Designing an antibody Fv against SecA

This site on preprotein translocase subunit SecA, from Bacillaceae, poses a problem of mixed chemistry. Its strands carry hydrophobic side chains beside aspartates and lysines, and the surrounding loops add more polar groups. A binder has to cover the greasy parts while finding partners for the charges it takes out of water.

Target sequence: MIVVKYLENNDHVLSQLVQQIPSGDNVIIKGRKADILGVDKVNEELYHINIAFKKKPKQNEKDSKKK

Starting Fv: VH: EVQLQQSGAELVRPGASVKLSCTASGFTFTGSYMHWVKQRPEQGLEWIGRIDLEDGDAEYDPSFQGKATITADTSSNTAYLELSSLTSEDTAVYYCTRIRIIGDKITVYWGQGTSVTVSS VL: DIQMTQSPASLSASVGETVTITCRASGNINKFLAWYQQKQGKSPQLLVYNANKLADGVPSRFSGSGSGTQYSLKINSLQPEDFGSYYCQHYSQSPPYTFGGGTKLEVK

This is the structural model for those sequences.
Amino acid sequence: MIVVKYLENNDHVLSQLVQQIPSGDNVIIKGRKADILGVDKVNEELYHINIAFKKKPKQNEKDSKKK
Amino acid sequence: EVQLQQSGAELVRPGASVKLSCTASGFTFTGSYMHWVKQRPEQGLEWIGRIDLEDGDAEYDPSFQGKATITADTSSNTAYLELSSLTSEDTAVYYCTRIRIIGDKITVYWGQGTSVTVSS
Amino acid sequence: DIQMTQSPASLSASVGETVTITCRASGNINKFLAWYQQKQGKSPQLLVYNANKLADGVPSRFSGSGSGTQYSLKINSLQPEDFGSYYCQHYSQSPPYTFGGGTKLEVK
Repeated sequence: MIVVKYLENNDHVLSQLVQQIPSGDNVIIKGRKADILGVDKVNEELYHINIAFKKKPKQNEKDSKKK
Repeated sequence: EVQLQQSGAELVRPGASVKLSCTASGFTFTGSYMHWVKQRPEQGLEWIGRIDLEDGDAEYDPSFQGKATITADTSSNTAYLELSSLTSEDTAVYYCTRIRIIGDKITVYWGQGTSVTVSS
Repeated sequence: DIQMTQSPASLSASVGETVTITCRASGNINKFLAWYQQKQGKSPQLLVYNANKLADGVPSRFSGSGSGTQYSLKINSLQPEDFGSYYCQHYSQSPPYTFGGGTKLEVK
């Protein structure tokens, strides 16, 4: 059993106990899709998965493209 | 056994459109992204966009908005790149690419590229 | 959106020399950066990911380093098969995942 910690910008998002770490380039966490940016093996029982939630600015869209 | 097979070379006239294909094998087709990359002759790589193979949502570099349309057909394990209103600036090799993360290892798979030549 | 500035654009070197290629990001990319090698007429191939991790099968004479906005690829003791083009690409946060302008490494 392996603990997986999901981090966004070094902030803890979620921890799970799994038999296998997820594979692929995205994951759904709490109903939101996130890109998997990388996986760090901390030890045989602990992995950190760095994510970025897909950002879909509602309609503050006017500013998201410029900033 | 993981392969991205792209469609053959295209010779097209300015103002036309072209639709390129990229067929995946040895992957679970859904559940990841397919990316498209442009490379003009003797030039660098440009990221065009990607498609989420699960829900069909596509995202583009702003410079390709209106030029490129990325779609997929899960029944044939194929992603598509359509280029519209072709000009000489669209003459390039176009690659499809996928990222595979297994454990803490990243593998990147590239198609062989499709050459598009826009010529009057 | 994050721009990648890669330097130098071209580089001449001899077999056995050590070379360094750099990429600067217009904003912090938190080591979410890859290096690719492309030989003439071939698709690009991943060399380094997450700034400093070697892809499988890549010789140890390649190494990546950097953090924040500045990153480097170092090639120790160049071999004949190392001549070609090199590109960085960021994949931080959200798309677009832009490439650096490339470095053409040629034999002197």

All structures and outcomes here come from computation, and none from measurement. Binder residues carry H: for the heavy chain or L: for the light chain, and target residues have no prefix. Numbering is sequential along each chain.

In the starting design, which is the first running best, H:Tyr33 and H:Arg50 converge on Asp35, while aspartates in CDR-H2 pair with Lys33 and Lys54. H:Ile101 lies against Gly24 and Ile36, and L:Phe32 covers Leu37.

Variant 1. In the computational model, does H:G31L with L:F32V tighten or loosen the complex? Prediction: It loosens the complex greatly. In the running best, the backbone of H:Gly31 hydrogen-bonds to Asn26, and L:Phe32 rests on the target's Leu37 and Asn50. The variant cannot be placed reliably on the target, so its contacts are unknown. Leucine may crowd CDR-H1, or valine may be too short to stand in for the ring. Neither replacement is kept.

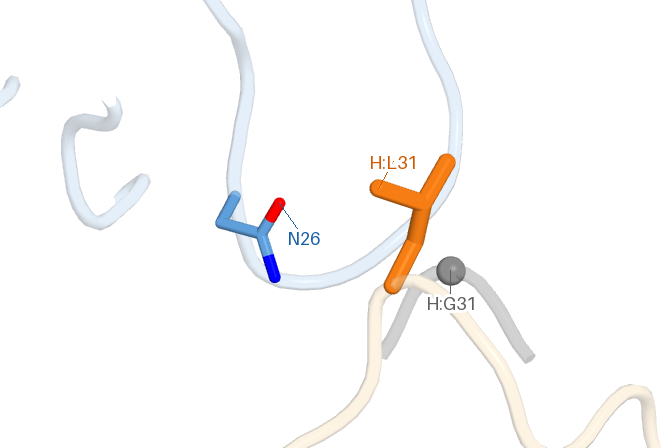
H:G31L beside Asn26, with the old side chain in gray, the new one in orange and the target in blue. Dashes in these pictures mark polar contacts in a single prediction; the discussion ignores those that don't recur across predictions.

Variant 2. May I ask whether H:D57E with L:Y91L is bad news for binding? Prediction: Yes, it's bad news. H:Asp57 starts in a salt bridge with Lys54, while L:Tyr91 only grazes Leu37. No dependable structure emerges for the variant. Glutamate keeps the charge, but its extra length may misplace it, and the loss of the tyrosine may also contribute. The starting design stays.

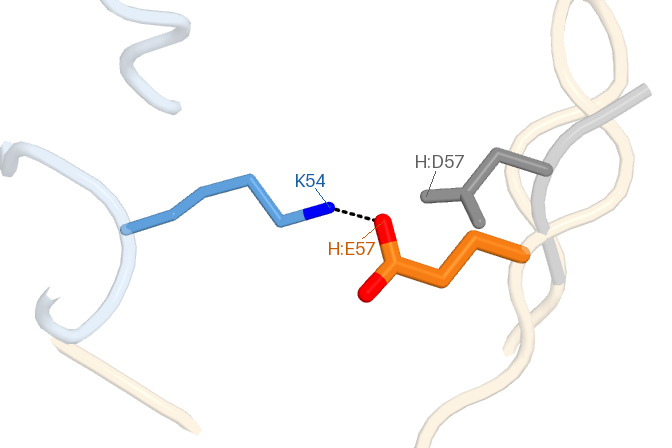
H:D57E and the target's Lys54.

Variant 3. Is the H:Y33N variant likely to gain or lose affinity? Prediction: Likely neither; affinity probably holds. The tyrosine lies against Asp25 and Asp35 and hydrogen-bonds to both, reaching Asp25 through its backbone. Asparagine gives up the packing on Asp35, but keeps these bonds and adds a side-chain bond to Asp25. As the binder shifts, a backbone bond from H:Ser32 to Asp25 replaces the one from H:Gly31 to Asn26. Polar contacts seem able to make up for the ring. The replacement is not carried forward.

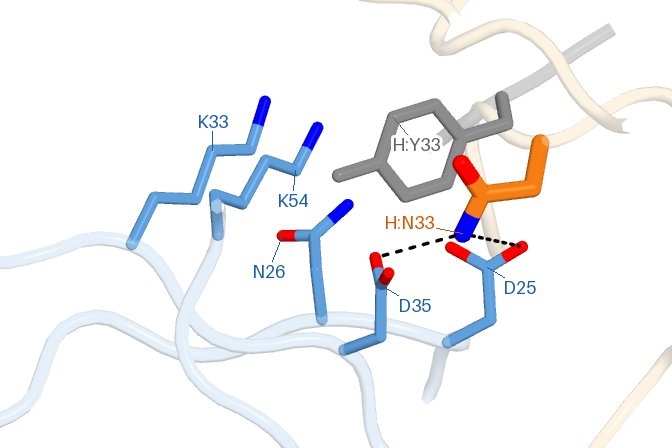
H:Y33N among Asp25, Asn26, Lys33, Asp35 and Lys54.

Variant 4. Does H:R100L tighten or loosen the modelled complex? Prediction: It tightens the complex greatly. This CDR-H3 arginine has no lasting contact with the target, whereas leucine settles against Gly24 and Asp25. The gain comes despite the loss of the salt bridge from H:Asp55 to Lys33. It may reflect the new packing, the removal of a bulky charge with no partner on the target, or both. This variant becomes the running best.

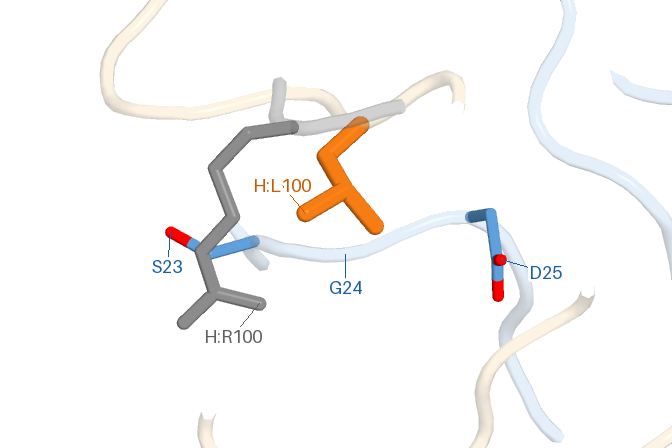
H:R100L beside Ser23, Gly24 and Asp25.

Variant 5. Is L:K53R with L:Y97F bad news for binding? Prediction: No, neither good nor bad. Arginine keeps the salt bridge that L:Lys53 makes from CDR-L2 to Asp40, but drops its hydrogen bond to the Val39 backbone. Position L:97 just brushes Asp35 with either ring. These conservative replacements appear tolerated, and neither is adopted.

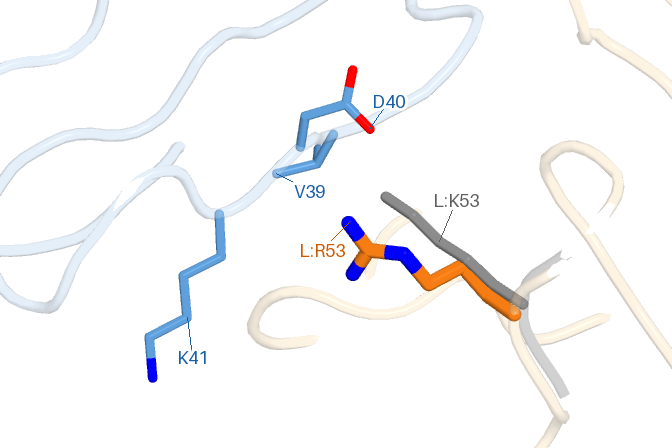
L:K53R near Val39, Asp40 and Lys41.

Variant 6. Would you expect H:R50N to gain or lose affinity? Prediction: It is likely to lose a great deal. H:Arg50, in CDR-H2, forms a salt bridge with Asp35, and the short, neutral asparagine makes no stable contact in its place. The binder moves, and L:Lys53 loses its bond to the Val39 backbone. Asp35 appears to need a long, positively charged partner here, and the arginine stays.

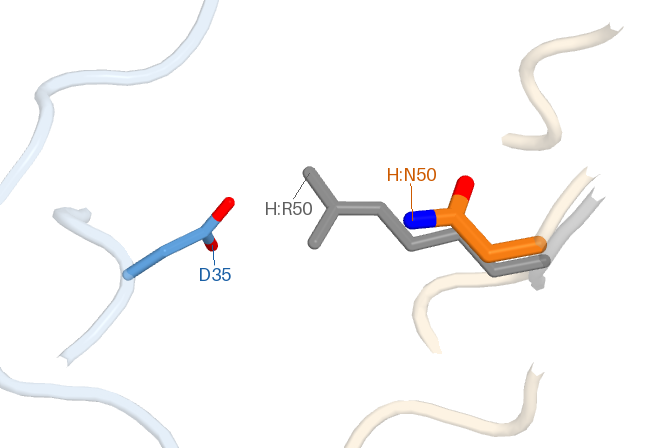
H:R50N and the target's Asp35.

Variant 7. In the model, does H:G31S with H:D57E tighten or loosen the complex? Prediction: It loosens the complex. H:Gly31 only skims Asp25 and Asn26 in the running best, and serine adds a hydrogen bond to Asp25. Glutamate, however, loses the salt bridge from H:57 to Lys54, and the binder shifts. Both variants containing H:D57E fare worse, which casts suspicion on the longer acid, although it is never tested alone. Both replacements are dropped.

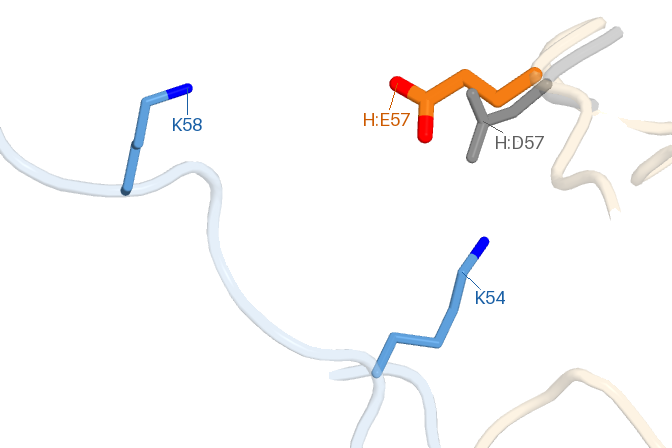
H:D57E with Lys54 and Lys58.

Variant 8. May I ask whether H:E54P with H:D104N is bad news for binding? Prediction: Yes, it's bad news. Proline removes the salt bridge from H:Glu54 to Lys33. H:Asp55 picks up that lysine as the binder repositions, but H:Asp57 lets go of Lys54. In CDR-H3, H:Asp104 lies on Val39, while its amide replacement meets Ile21 and Tyr47. The cost could arise in either loop, and the running best is unchanged.

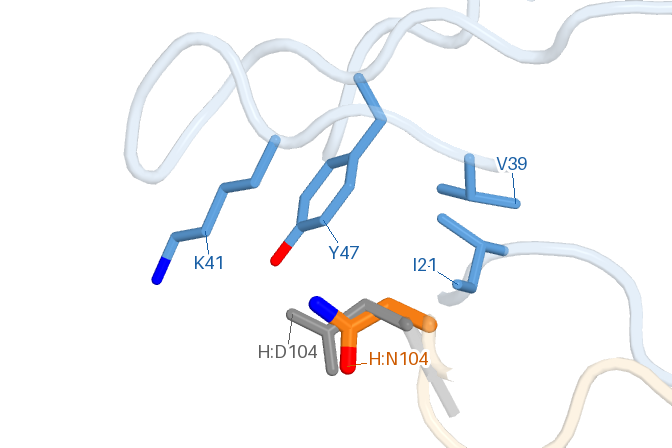
H:D104N among Ile21, Val39, Lys41 and Tyr47.

Variant 9. Is the variant with H:R50K and H:D57Y likely to gain or lose affinity? Prediction: Likely to lose it, by a wide margin. Lysine still pairs with Asp35, while tyrosine trades the Lys54 salt bridge for packing against Lys54 and Lys56. In the shifted complex, L:Lys53 loses its bonds to Val39 and Asp40, and L:Gln93 its bond to Asn9. New contacts from H:Tyr33 to Asn26 and from L:Asn50 to the Val39 backbone apparently fail to compensate. Either replacement could be responsible, and neither is kept.

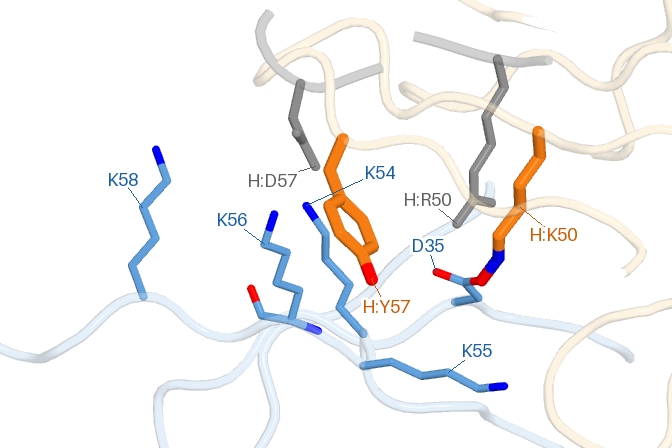
H:R50K and H:D57Y with Asp35, Lys54, Lys55, Lys56 and Lys58.

Variant 10. Does H:I102T tighten or loosen the computed complex? Prediction: It loosens the complex greatly. Both side chains make only glancing contact with Ser23, so the local contacts do not explain the result. The binder does move: H:Leu100 leaves Gly24 and Asp25, and L:Gln93 loses its bond to Asn9. Meanwhile H:Asp55 gains contact with Lys33, H:Ile101 with Gly24 and H:Asp104 with Lys41. Isoleucine may help hold CDR-H3 in shape, and it is retained.

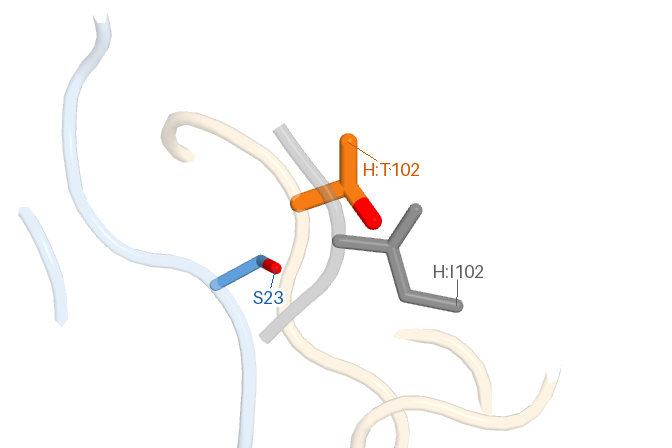
H:I102T beside Ser23.

Variant 11. Is H:I106R with L:N30Q bad news for binding? Prediction: No, it's good news. H:Ile106, in CDR-H3, hardly reaches Leu37, whereas arginine hydrogen-bonds to that residue's backbone. Glutamine at L:30 remains peripheral, brushing Asn10 as well as Asn9. The binder shifts, lifting H:Leu100 off Gly24 and Asp25 and reducing the contact of L:Tyr91 with Leu37. The new backbone bond is a plausible source of the gain, though the two replacements are not tested separately. Both enter the running best.

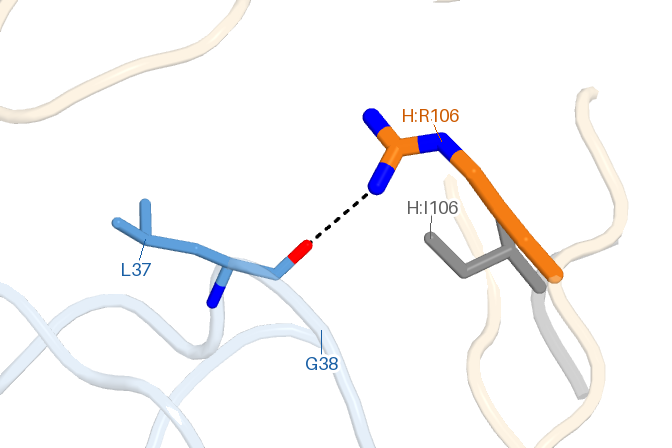
H:I106R beside Leu37 and Gly38.

Variant 12. Should L:F32Y be expected to gain or lose affinity? Prediction: It is likely to lose affinity. Either ring covers the target's Leu37 and Asn50. With tyrosine, though, H:Arg106 loses its bond to the Leu37 backbone, and H:Tyr33 no longer presses on Asp35. The added hydroxyl may disturb the neighbouring arrangement even while the ring's own contacts survive. Phenylalanine stays.

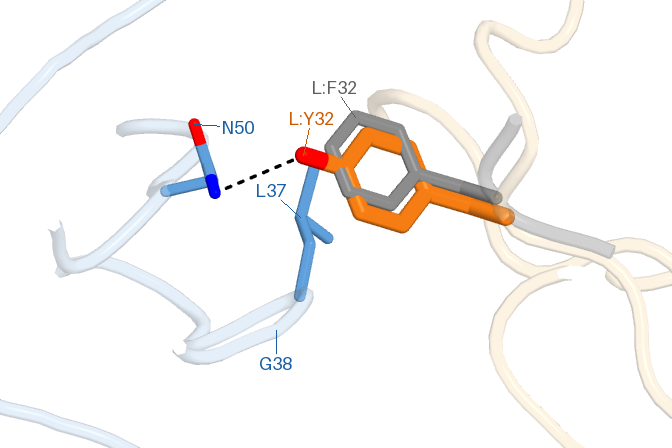
L:F32Y with the target's Leu37, Gly38 and Asn50.

Variant 13. In the model, does L:I29V tighten or loosen the complex? Prediction: Neither; the modelled complex is about as tight as before. This CDR-L1 position has no persistent contact with the target in either form. Elsewhere, L:Tyr91 regains its packing on Leu37, and H:Asp55 loses a salt bridge with Lys54. Trimming one methyl group away from the interface seems to matter little, and the replacement is set aside.

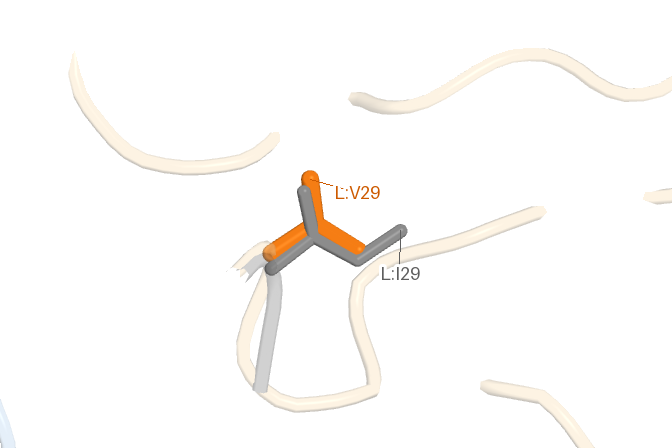
L:I29V, with no target residue close enough to be drawn.

Variant 14. May I ask whether H:D55Y with L:Q30L is bad news for binding? Prediction: No, neither good nor bad. Tyrosine exchanges the salt bridge between H:Asp55 and Lys54 for packing against Lys33. Leucine rests on Asn9, where glutamine only grazes Asn9 and Asn10. Other CDR-H2 acids also serve Lys54, which may make this one dispensable. The running best stands.

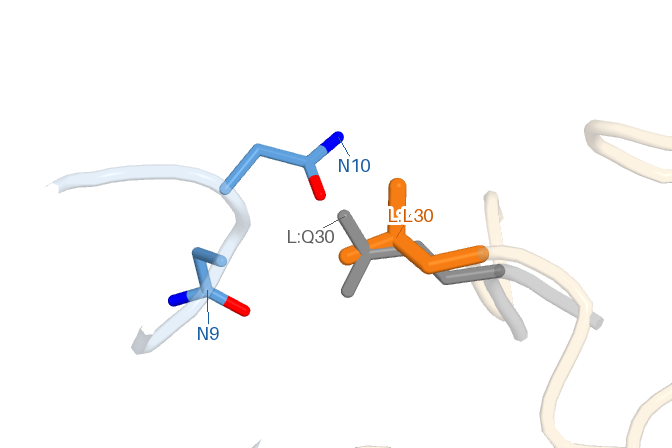
L:Q30L beside Asn9 and Asn10.

Variant 15. Is the L:N50T variant likely to gain or lose affinity? Prediction: Likely neither; affinity probably holds. L:Asn50, in CDR-L2, lightly touches Leu37, Gly38 and Val39, and threonine makes no consistent contact. H:Leu100 returns to Gly24, while H:Tyr33 loses its packing on Asp35. The asparagine's faint contacts seem to contribute little, and the replacement is not taken up.

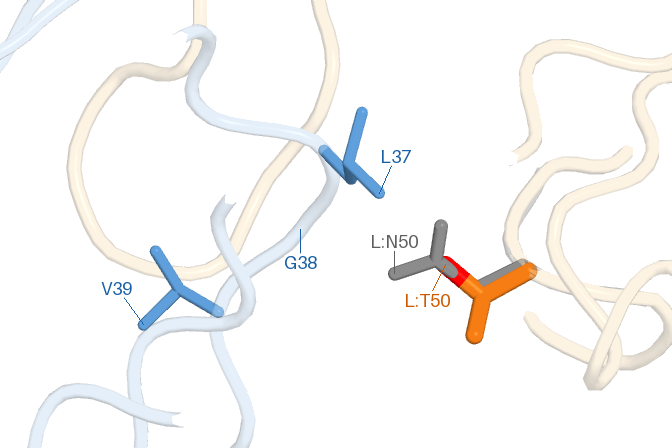
L:N50T near Leu37, Gly38 and Val39.

The overall best is variant 11, which carries H:R100L, H:I106R and L:N30Q. Its interface is modelled with confidence, and its predicted binding is far better than that of the starting design.

Final Fv: VH: EVQLQQSGAELVRPGASVKLSCTASGFTFTGSYMHWVKQRPEQGLEWIGRIDLEDGDAEYDPSFQGKATITADTSSNTAYLELSSLTSEDTAVYYCTRILIIGDKRTVYWGQGTSVTVSS VL: DIQMTQSPASLSASVGETVTITCRASGNIQKFLAWYQQKQGKSPQLLVYNANKLADGVPSRFSGSGSGTQYSLKINSLQPEDFGSYYCQHYSQSPPYTFGGGTKLEVK

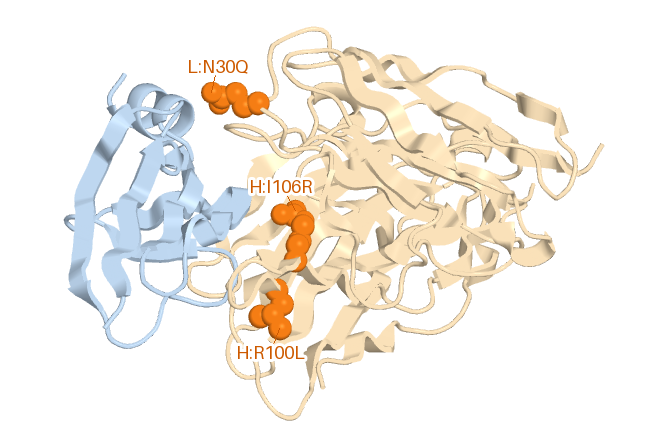
The whole final complex, with the target in pale blue, the binder in pale orange and the side chains from H:R100L, H:I106R and L:N30Q as orange spheres.

The predictions favor a binder that matches this site's charges. Asp35 takes a long cation, H:Arg50, supported by hydrogen bonds from L:Tyr97 and from H:33, where tyrosine or asparagine serves. Lys33 and Lys54 take a cluster of acids at H:52, H:54, H:55 and H:57. Within it, H:Asp55 appears replaceable, while every variant that alters H:Asp57 fares worse, always alongside another replacement.

Around Leu37, the predictions favor phenylalanine at L:32 and, with less certainty, an arginine at H:106 that reaches the target's backbone. Near the Gly24 loop they favor a hydrophobic stretch of H:Leu100, H:Ile101 and H:Ile102. The replacements tried at L:29, L:50 and L:53 make little difference. The things to avoid are a short neutral residue at H:50, arginine at H:100, and the hydroxyl-bearing threonine at H:102 or tyrosine at L:32, both of which look modest yet weaken predicted binding.